Nanobody mutations against a Tox-REase-7 domain-containing protein

Target, a Tox-REase-7 domain-containing protein from Cytophagales (possibly a single domain): MEKEAFIPLVVKWAKSHGFKEIQANMEGYETPKSYERAADNTRFTPDVTGVNMFNRHYLEVCVKSDEMRANISKWKLLSELAGMKGAKLYLMAPRGHVRFAREAVDQYNIPAEVVKID

Starting nanobody, numbered sequentially along the chain: EVQLVESGGRLVRTGGSLRLSCAASGLTGGGLFMSWFRQAPGKEREVVADIGSLTNFTWHADFVKGRFTISRDNAKNTVYLQMNSLKPEDTAVYYCARLAFLGNILYEHWGQGTQVTVSS

A model of the two together, with the target as the first chain:
């Protein structure tokens, strides 16, 4: 299942956990701010963002993927950006992906909170 | 102007140790993290290790795990690569790189590299 299919579940989770001003890569929401790599002009966009306790947090769908190198790069960058702003990166793992998400955090030492979503 | 200067590369024998330094100057904006890369003759440049600017994040490639350790001294704006149990396969030019955001643009700066040669 493509990660885009899980974005609505992440938004639902965020709303139920007190996140406000939600931005998401789905119909009906403002798209999160994109970032651009100066070296090659490639862009990346967080899956979901939301404000909690005065800070804008990043919520990324975390599913098993053949694109692991790109995902790890994106998550490391978002984790550092969050830390600079006093916020967090959340890795949102659907059922069947939680162990994968925790292993990725441990293997790559990513400062992120793993959250199961249903 | 951001400048990165690597130093410490030299000839060492197999099993030896070496410490590389990357001194950064002219830093502006919010640095995110610094990395060590290496490039052996005829091969693609590959990432060796990363270190975050604000967090305790560190990461090491599998081919150096347990042998190399990245660290930093923020007072000196310097990042280190401690290289132990060196093998001939570690022979390469080692580069440091800095990644930083200015607005929504991620900028990369590279040093000129330092040669590490590991003899049999």
């Amino acid at each position: 299942m493509e990660k885009e299919a899980f974005i609505p579940l992440v938004v639902k989770w965020a709303k139920s956990h007190g996140f406000k001003e939600i931005q998401a890569n789905m119909e009906g929401y403002e798209t999160p701010k994109s970032y651009e790599r100066a070296a090659d002009n490639t862009r990346f966009t967080p899956d979901v963002t939301g404000v909690n306790m005065f800070n804008r947090h990043y919520l990324e769908v975390c599913v098993k993927s053949d694109e692991m190198r790109a995902n790890i790069s994106k998550w490391k960058l978002l984790s550092e950006l969050a830390g600079m702003k006093g916020a967090k990166l959340y890795l949102m793992a659907p059922r069947g992906h939680v162990r994968f998400a925790r292993e990725a955090v441990d293997q790559y030492n990513i400062p992120a909170e793993v959250v199961k979503i249903d | 102007e951001v400048q990165l200067v690597e130093s410490g590369g030299r000839l060492v024998r197999t099993g030896g140790s070496l410490r590389l330094s990357c001194a950064a100057s002219g830093l502006t904006g919010g640095g995110l993290f610094m990395s060590w890369f290496r490039q052996a003759p005829g091969k693609e440049r590959e990432v060796v290790a990363d270190i975050g600017s604000l967090t305790n994040f560190t990461w090491h490639a599998d081919f150096v795990k347990g042998r190399f350790t990245i660290s930093r001294d923020n007072a000196k704006n310097t990042v280190y690569l401690q290289m132990n149990s060196l093998k001939p396969e570690d022979t390469a030019v080692y580069y440091c790189a800095r990644l930083a955001f200015l607005g929504n643009i991620l900028y990369e700066h590279w040093g000129q590299g330092t040669q590490v040669t590991v003899s049999s």

All structures and outcomes here come from predictions of the interface, not from measurements of binding.

Q: How does E108D, in the nanobody's CDR3, compare with the starting design?

A: It ranks lower. Aspartate keeps the negative charge on a shorter side chain, but neither design is placed reliably on the target, so contacts cannot explain the difference. The start remains the template, meaning the best design so far.

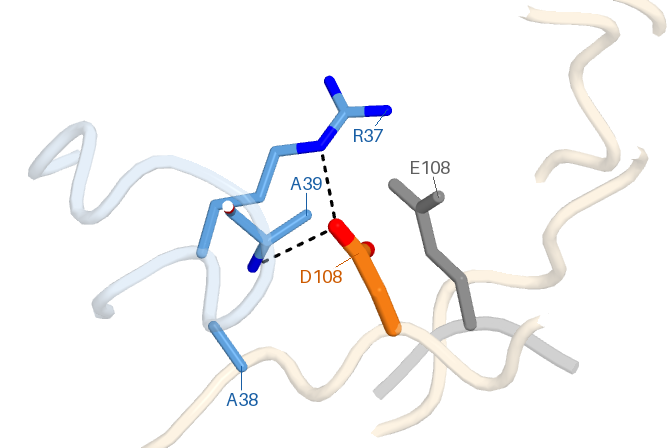
E108D, with the old side chain gray, the new one orange, and target Arg37, Ala38 and Ala39 blue. Each close-up shows one of several predicted models, with close polar atoms joined by dashes; some don't hold up in repeat predictions, and the text doesn't count them.

Q: What does S53M+F57Y do in CDR2?

A: The pair is computed to be favorable and becomes the template. The nanobody now has a defined position, with the Met53 backbone hydrogen-bonded to target Glu80. Tyr57, which adds a hydroxyl to the old ring, hydrogen-bonds to target Lys76 and lies against Lys76, Asn109 and Pro111. Neither mutation can be credited separately.

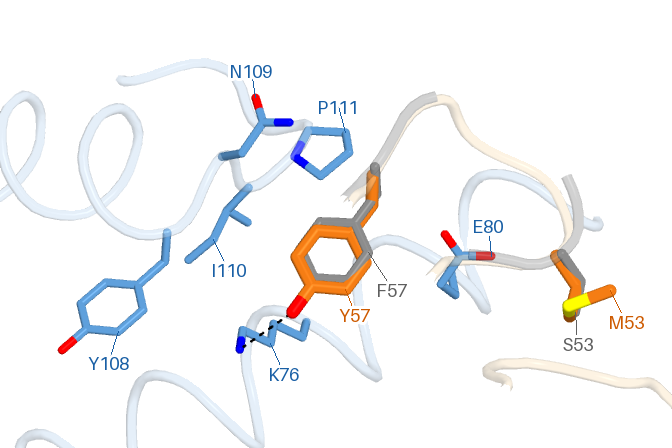
S53M+F57Y with target Lys76, Glu80, Asn109 and Pro111.

Q: How does F33G+Y107P, in CDR1 and CDR3, fare?

A: It ranks far lower and is dropped. In the template, Phe33 rests on the target helix at Lys76, Leu77 and Glu80, while Tyr107 touches target Ala38. The variant has no dependable placement. Losing either ring, or altering the backbone's flexibility with glycine or proline, could be responsible.

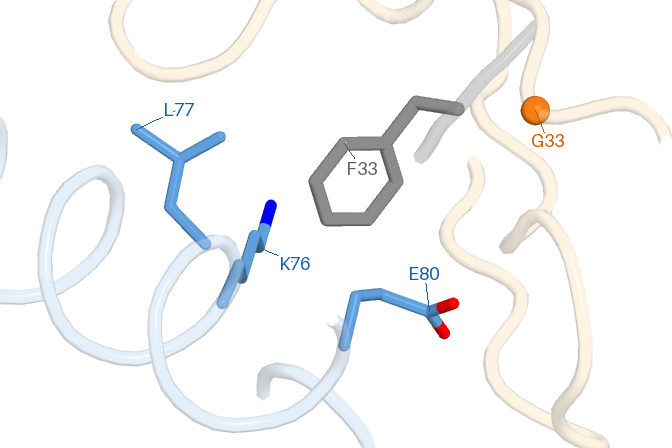
F33G laid onto the template's pose, with target Lys76, Leu77 and Glu80.

Q: What follows from L32R+I105H, in the same two loops?

A: This variant is predicted to bind far more weakly, so the template stays. Leu32 sits against target Glu80 and Leu81, and Ile105 against target Glu36 and Ala38; with both replaced, no reliable complex emerges. A charged arginine may suit the nonpolar Leu81 poorly, though this step does not isolate it.

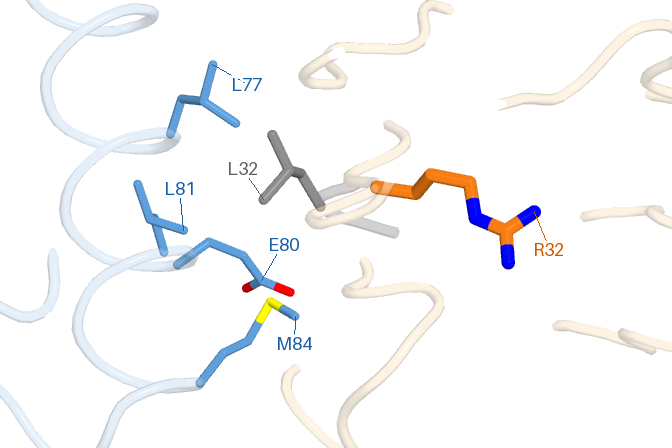
L32R with target Leu77, Glu80, Leu81 and Met84.

Q: What is the effect of L54H in CDR2?

A: It is expected to be a much stronger binder and becomes the template. Like leucine, His54 contacts target Met84 and bonds through its backbone to Glu80, but it also reaches Gly83. A flat, polar ring may fit well where glycine leaves the helix backbone exposed. CDR3 shifts too: Gly103 gains a backbone hydrogen bond to target Lys33, Leu99 leaves target Leu77, and Asn104 loses its contacts with target Ser34 and Tyr35.

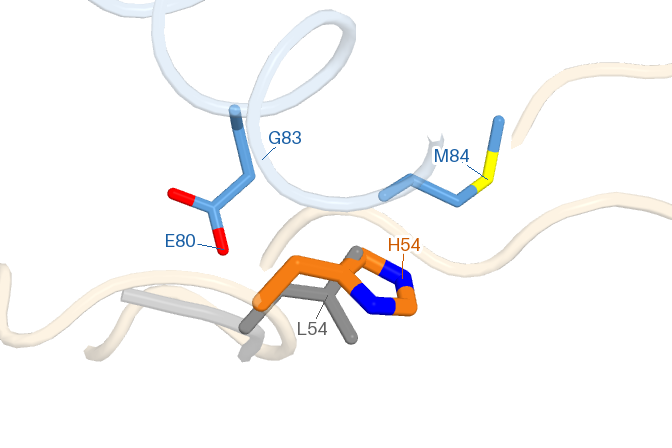
L54H with target Glu80, Gly83 and Met84.

Q: How does H54Y compare at the same position?

A: It ranks about level, and His54 is kept. Tyrosine preserves the backbone hydrogen bond to target Glu80 and the contacts with Gly83 and Met84, and also leans on Glu80. There seems to be room for a larger ring, but no reward for it.

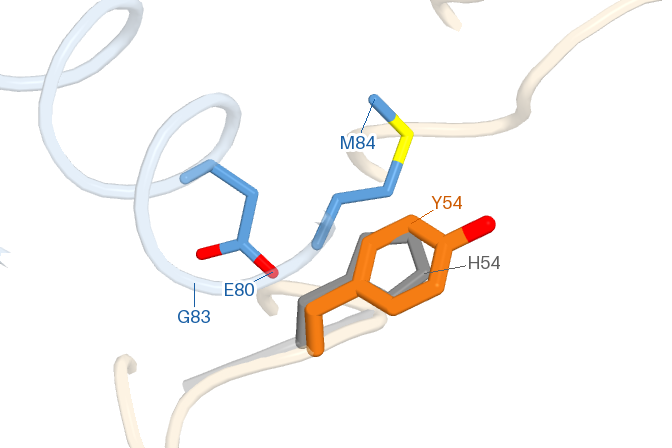
H54Y with target Glu80, Gly83 and Met84.

Q: And H54N?

A: This is computed to be neutral, leaving the template unchanged. Asn54 keeps histidine's contacts, adding packing against target Glu80 and a hydrogen bond to its backbone, while binder Asp50 loses its salt bridge to target Lys76. Histidine, tyrosine and asparagine all carry a polar group and reach target Gly83, which may be their advantage over leucine.

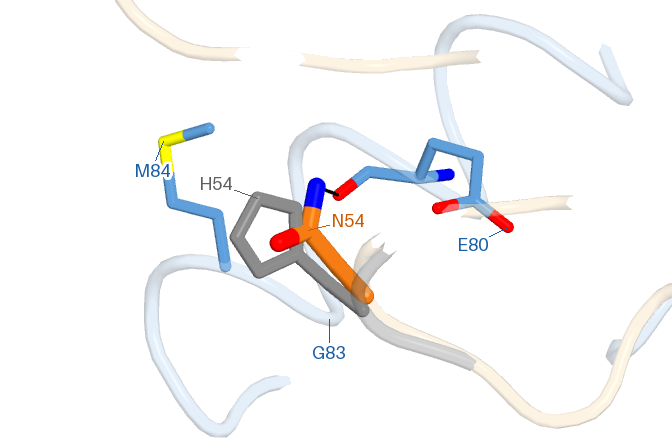
H54N with target Glu80, Gly83 and Met84.

Q: What does L32K do in CDR1?

A: It is predicted to bind much more weakly and is set aside. Leucine contacts target Glu80 and Leu81, whereas the lysine variant cannot be positioned with confidence. Although the nearby glutamate might seem to invite a positive charge, this single mutation suggests that the site favors nonpolar packing.

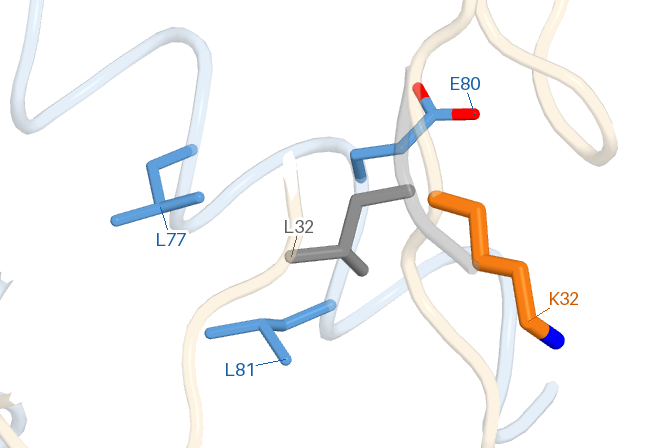
L32K laid onto the template's pose, with target Leu77, Glu80 and Leu81.

Q: How does I105R fare in CDR3?

A: It ranks about the same, so Ile105 stays. Arginine retains the contact with target Ala38 and forms a salt bridge with Glu36, while the bridge from binder Asp50 to target Lys76 disappears. The two changes may offset each other, or both bridges may be worth little.

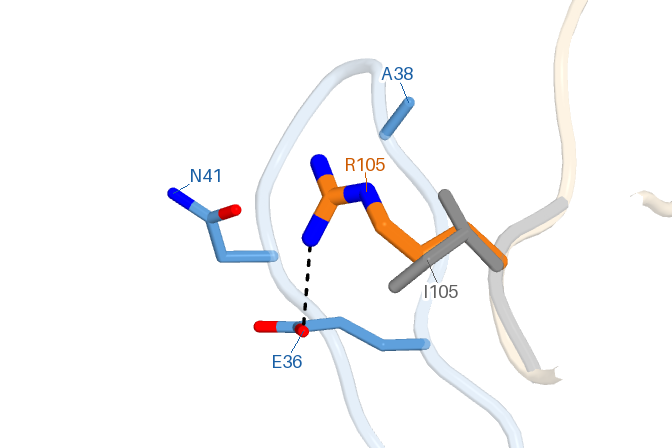
I105R with target Glu36, Ala38 and Asn41.

Q: What happens with L32H+I105L?

A: The pair is computed to be strongly unfavorable and is discarded. His32 only grazes target Glu80 and loses Leu81, while Leu105 contacts target Glu36 in place of Ala38. Elsewhere, binder Phe101 moves from target Met84 to Tyr35 and Leu77, and binder Trp59 meets target Tyr108. Binder His54 and Gly103 lose target Gly83 and Lys33, respectively. Given the L32K result, losing Leu32 is the likelier cause.

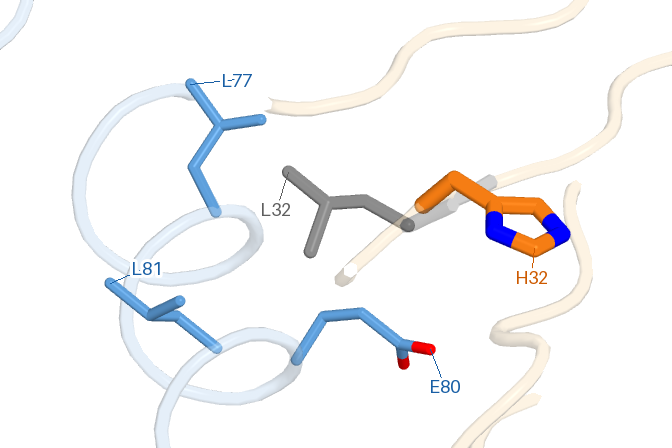
L32H with target Leu77, Glu80 and Leu81.

Q: Where does M53K+L106K, in CDR2 and CDR3, rank?

A: It ranks far lower, and the template holds. Met53 bonds to target Glu80 through its backbone. Leu106 nestles among target Tyr35, Glu36, Arg37, Phe44 and Leu77, pairing its backbone with those of Glu36 and Ala38. With two lysines, the binding mode becomes uncertain. Burying a charge at 106 is a plausible cause, though M53K may contribute.

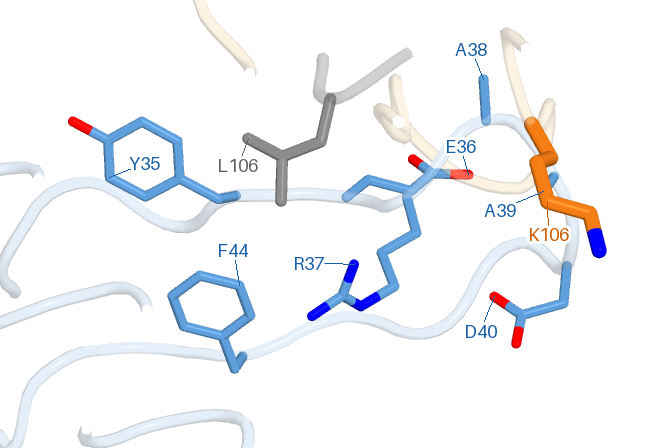
L106K laid onto the template's pose, with target Tyr35 through Asp40 and Phe44.

Q: What does F101L do in CDR3?

A: It is predicted to bind more tightly and becomes the template. Phe101 lies against target Leu81 and Met84, whereas the smaller Leu101 contacts target Tyr35. Binder Leu32 now reaches target Met84, and binder Leu106 gives up Tyr35. The gain may come from neighboring hydrophobic side chains sharing this surface more comfortably.

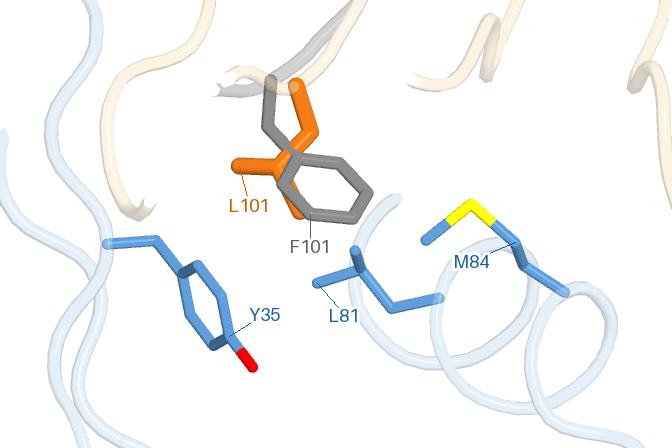
F101L with target Tyr35, Leu81 and Met84.

Q: What is the effect of T55Y in CDR2?

A: The variant is expected to be a much weaker binder, so Thr55 is retained. Threonine hydrogen-bonds to target Glu80 through both backbone and side chain, and touches Glu80 and Pro111. Tyrosine keeps Pro111, reaches target Ser79 and Gly83, and bonds to the backbone of Ala87, but abandons Glu80. Binder Leu101 also gains target Leu81, while binder Leu106 loses packing with target Glu36. The new contacts apparently cannot replace the bonds to Glu80.

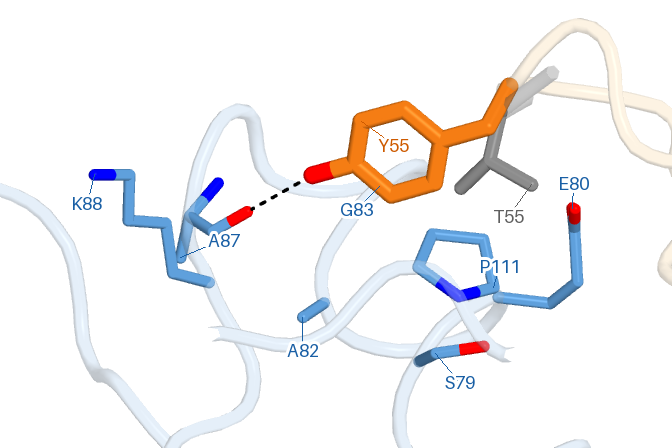
T55Y with target Ser79, Glu80, Gly83, Ala87 and Pro111.

Q: How does F33R+W59V, in CDR1 and CDR2, compare?

A: It is computed to be highly unfavorable and is not kept. Arg33 makes no lasting contact where phenylalanine covers target Lys76, Leu77 and Glu80. Trp59 rests on target Tyr108, but valine merely brushes it, Lys76 and Asn109. Binder Asp50 and Tyr57 both release target Lys76, although Tyr57 gains target Glu80 and binder Leu101 gains target Leu81. Either ring, or both, may support the network around Lys76.

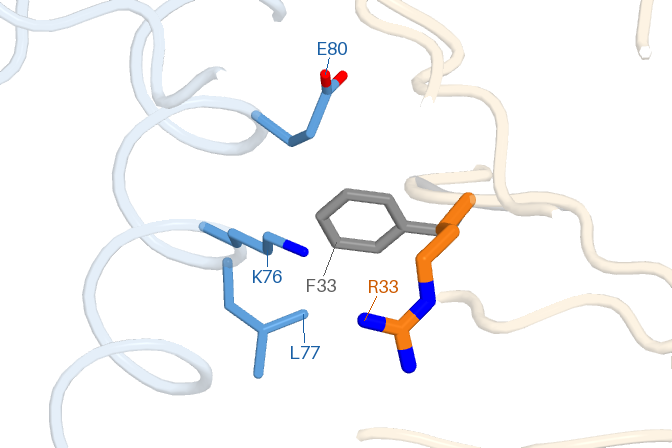
F33R with target Lys76, Leu77 and Glu80.

Q: What follows from I105K in CDR3?

A: Predicted binding is about unchanged, and the template stays. Isoleucine here touches target Glu36 and Ala38, while lysine only skims Glu36. The salt bridge from binder Asp50 to target Lys76 is again lost. Together with I105R, this suggests that position 105 need not be hydrophobic.

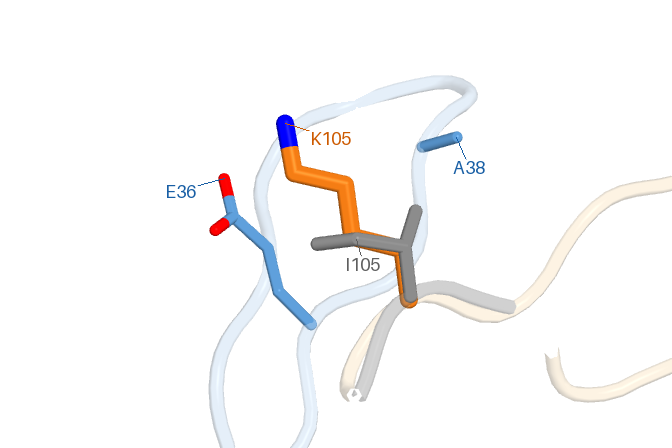
I105K with target Glu36 and Ala38.

Q: How does the neighboring mutation L106N fare?

A: It ranks far lower, and Leu106 remains. Leucine pairs its backbone with target Glu36 and Ala38 and fits against Glu36, Arg37, Phe44 and Leu77; with asparagine, no convincing arrangement is found. Asparagine is similar in size and could offer the same backbone bonds, so the hydrophobic side chain is probably what matters.

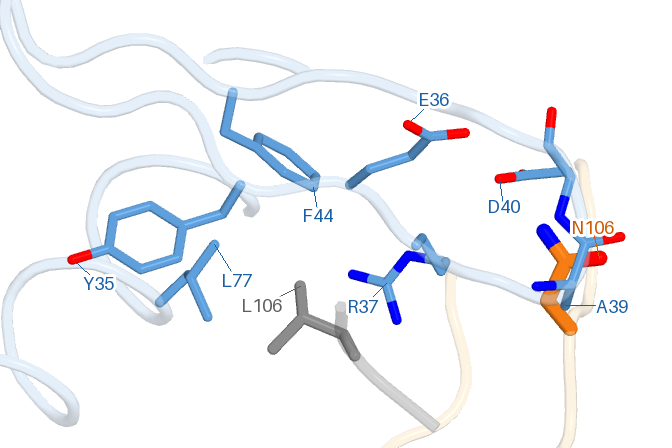
L106N laid onto the template's pose, with target Tyr35, Glu36, Arg37, Phe44 and Leu77.

The best design overall carries S53M+L54H+F57Y+F101L, ranks far higher than the start and has a confidently predicted interface: EVQLVESGGRLVRTGGSLRLSCAASGLTGGGLFMSWFRQAPGKEREVVADIGMHTNYTWHADFVKGRFTISRDNAKNTVYLQMNSLKPEDTAVYYCARLALLGNILYEHWGQGTQVTVSS

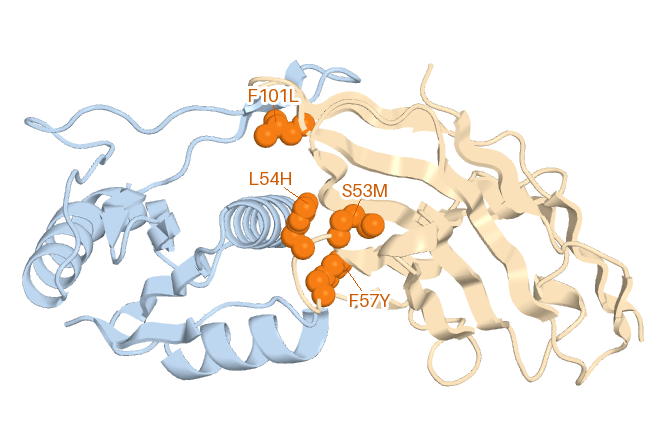
The final complex, with the target pale blue, the binder pale orange and side chains that differ from the start as orange spheres.

The predictions favor a binder that holds both the target helix from Lys76 to Met84 and the strand around Glu36. On the helix, they favor a nonpolar Leu32 and probably an aromatic Phe33, although the latter is only changed in pairs. Target Glu80 takes hydrogen bonds from the binder backbone at 53 to 55 and from the Thr55 hydroxyl, while histidine, tyrosine or asparagine at 54 covers target Gly83. Binder Tyr57, Thr58 and Trp59 extend the interface to target Tyr108, Asn109 and Pro111, with their separate contributions untested.

Along the strand, the predictions favor backbone pairing by binder Asn104 and Leu106, a hydrophobic side chain at 106, and leucine over phenylalanine at 101. Position 105 tolerates a positive charge without benefit, and the Asp50 salt bridge appears dispensable. The changes to avoid are charged or polar side chains at 32 and 106, a bulky ring at 55, and probably the removal of the aromatic side chains at 33 and 59.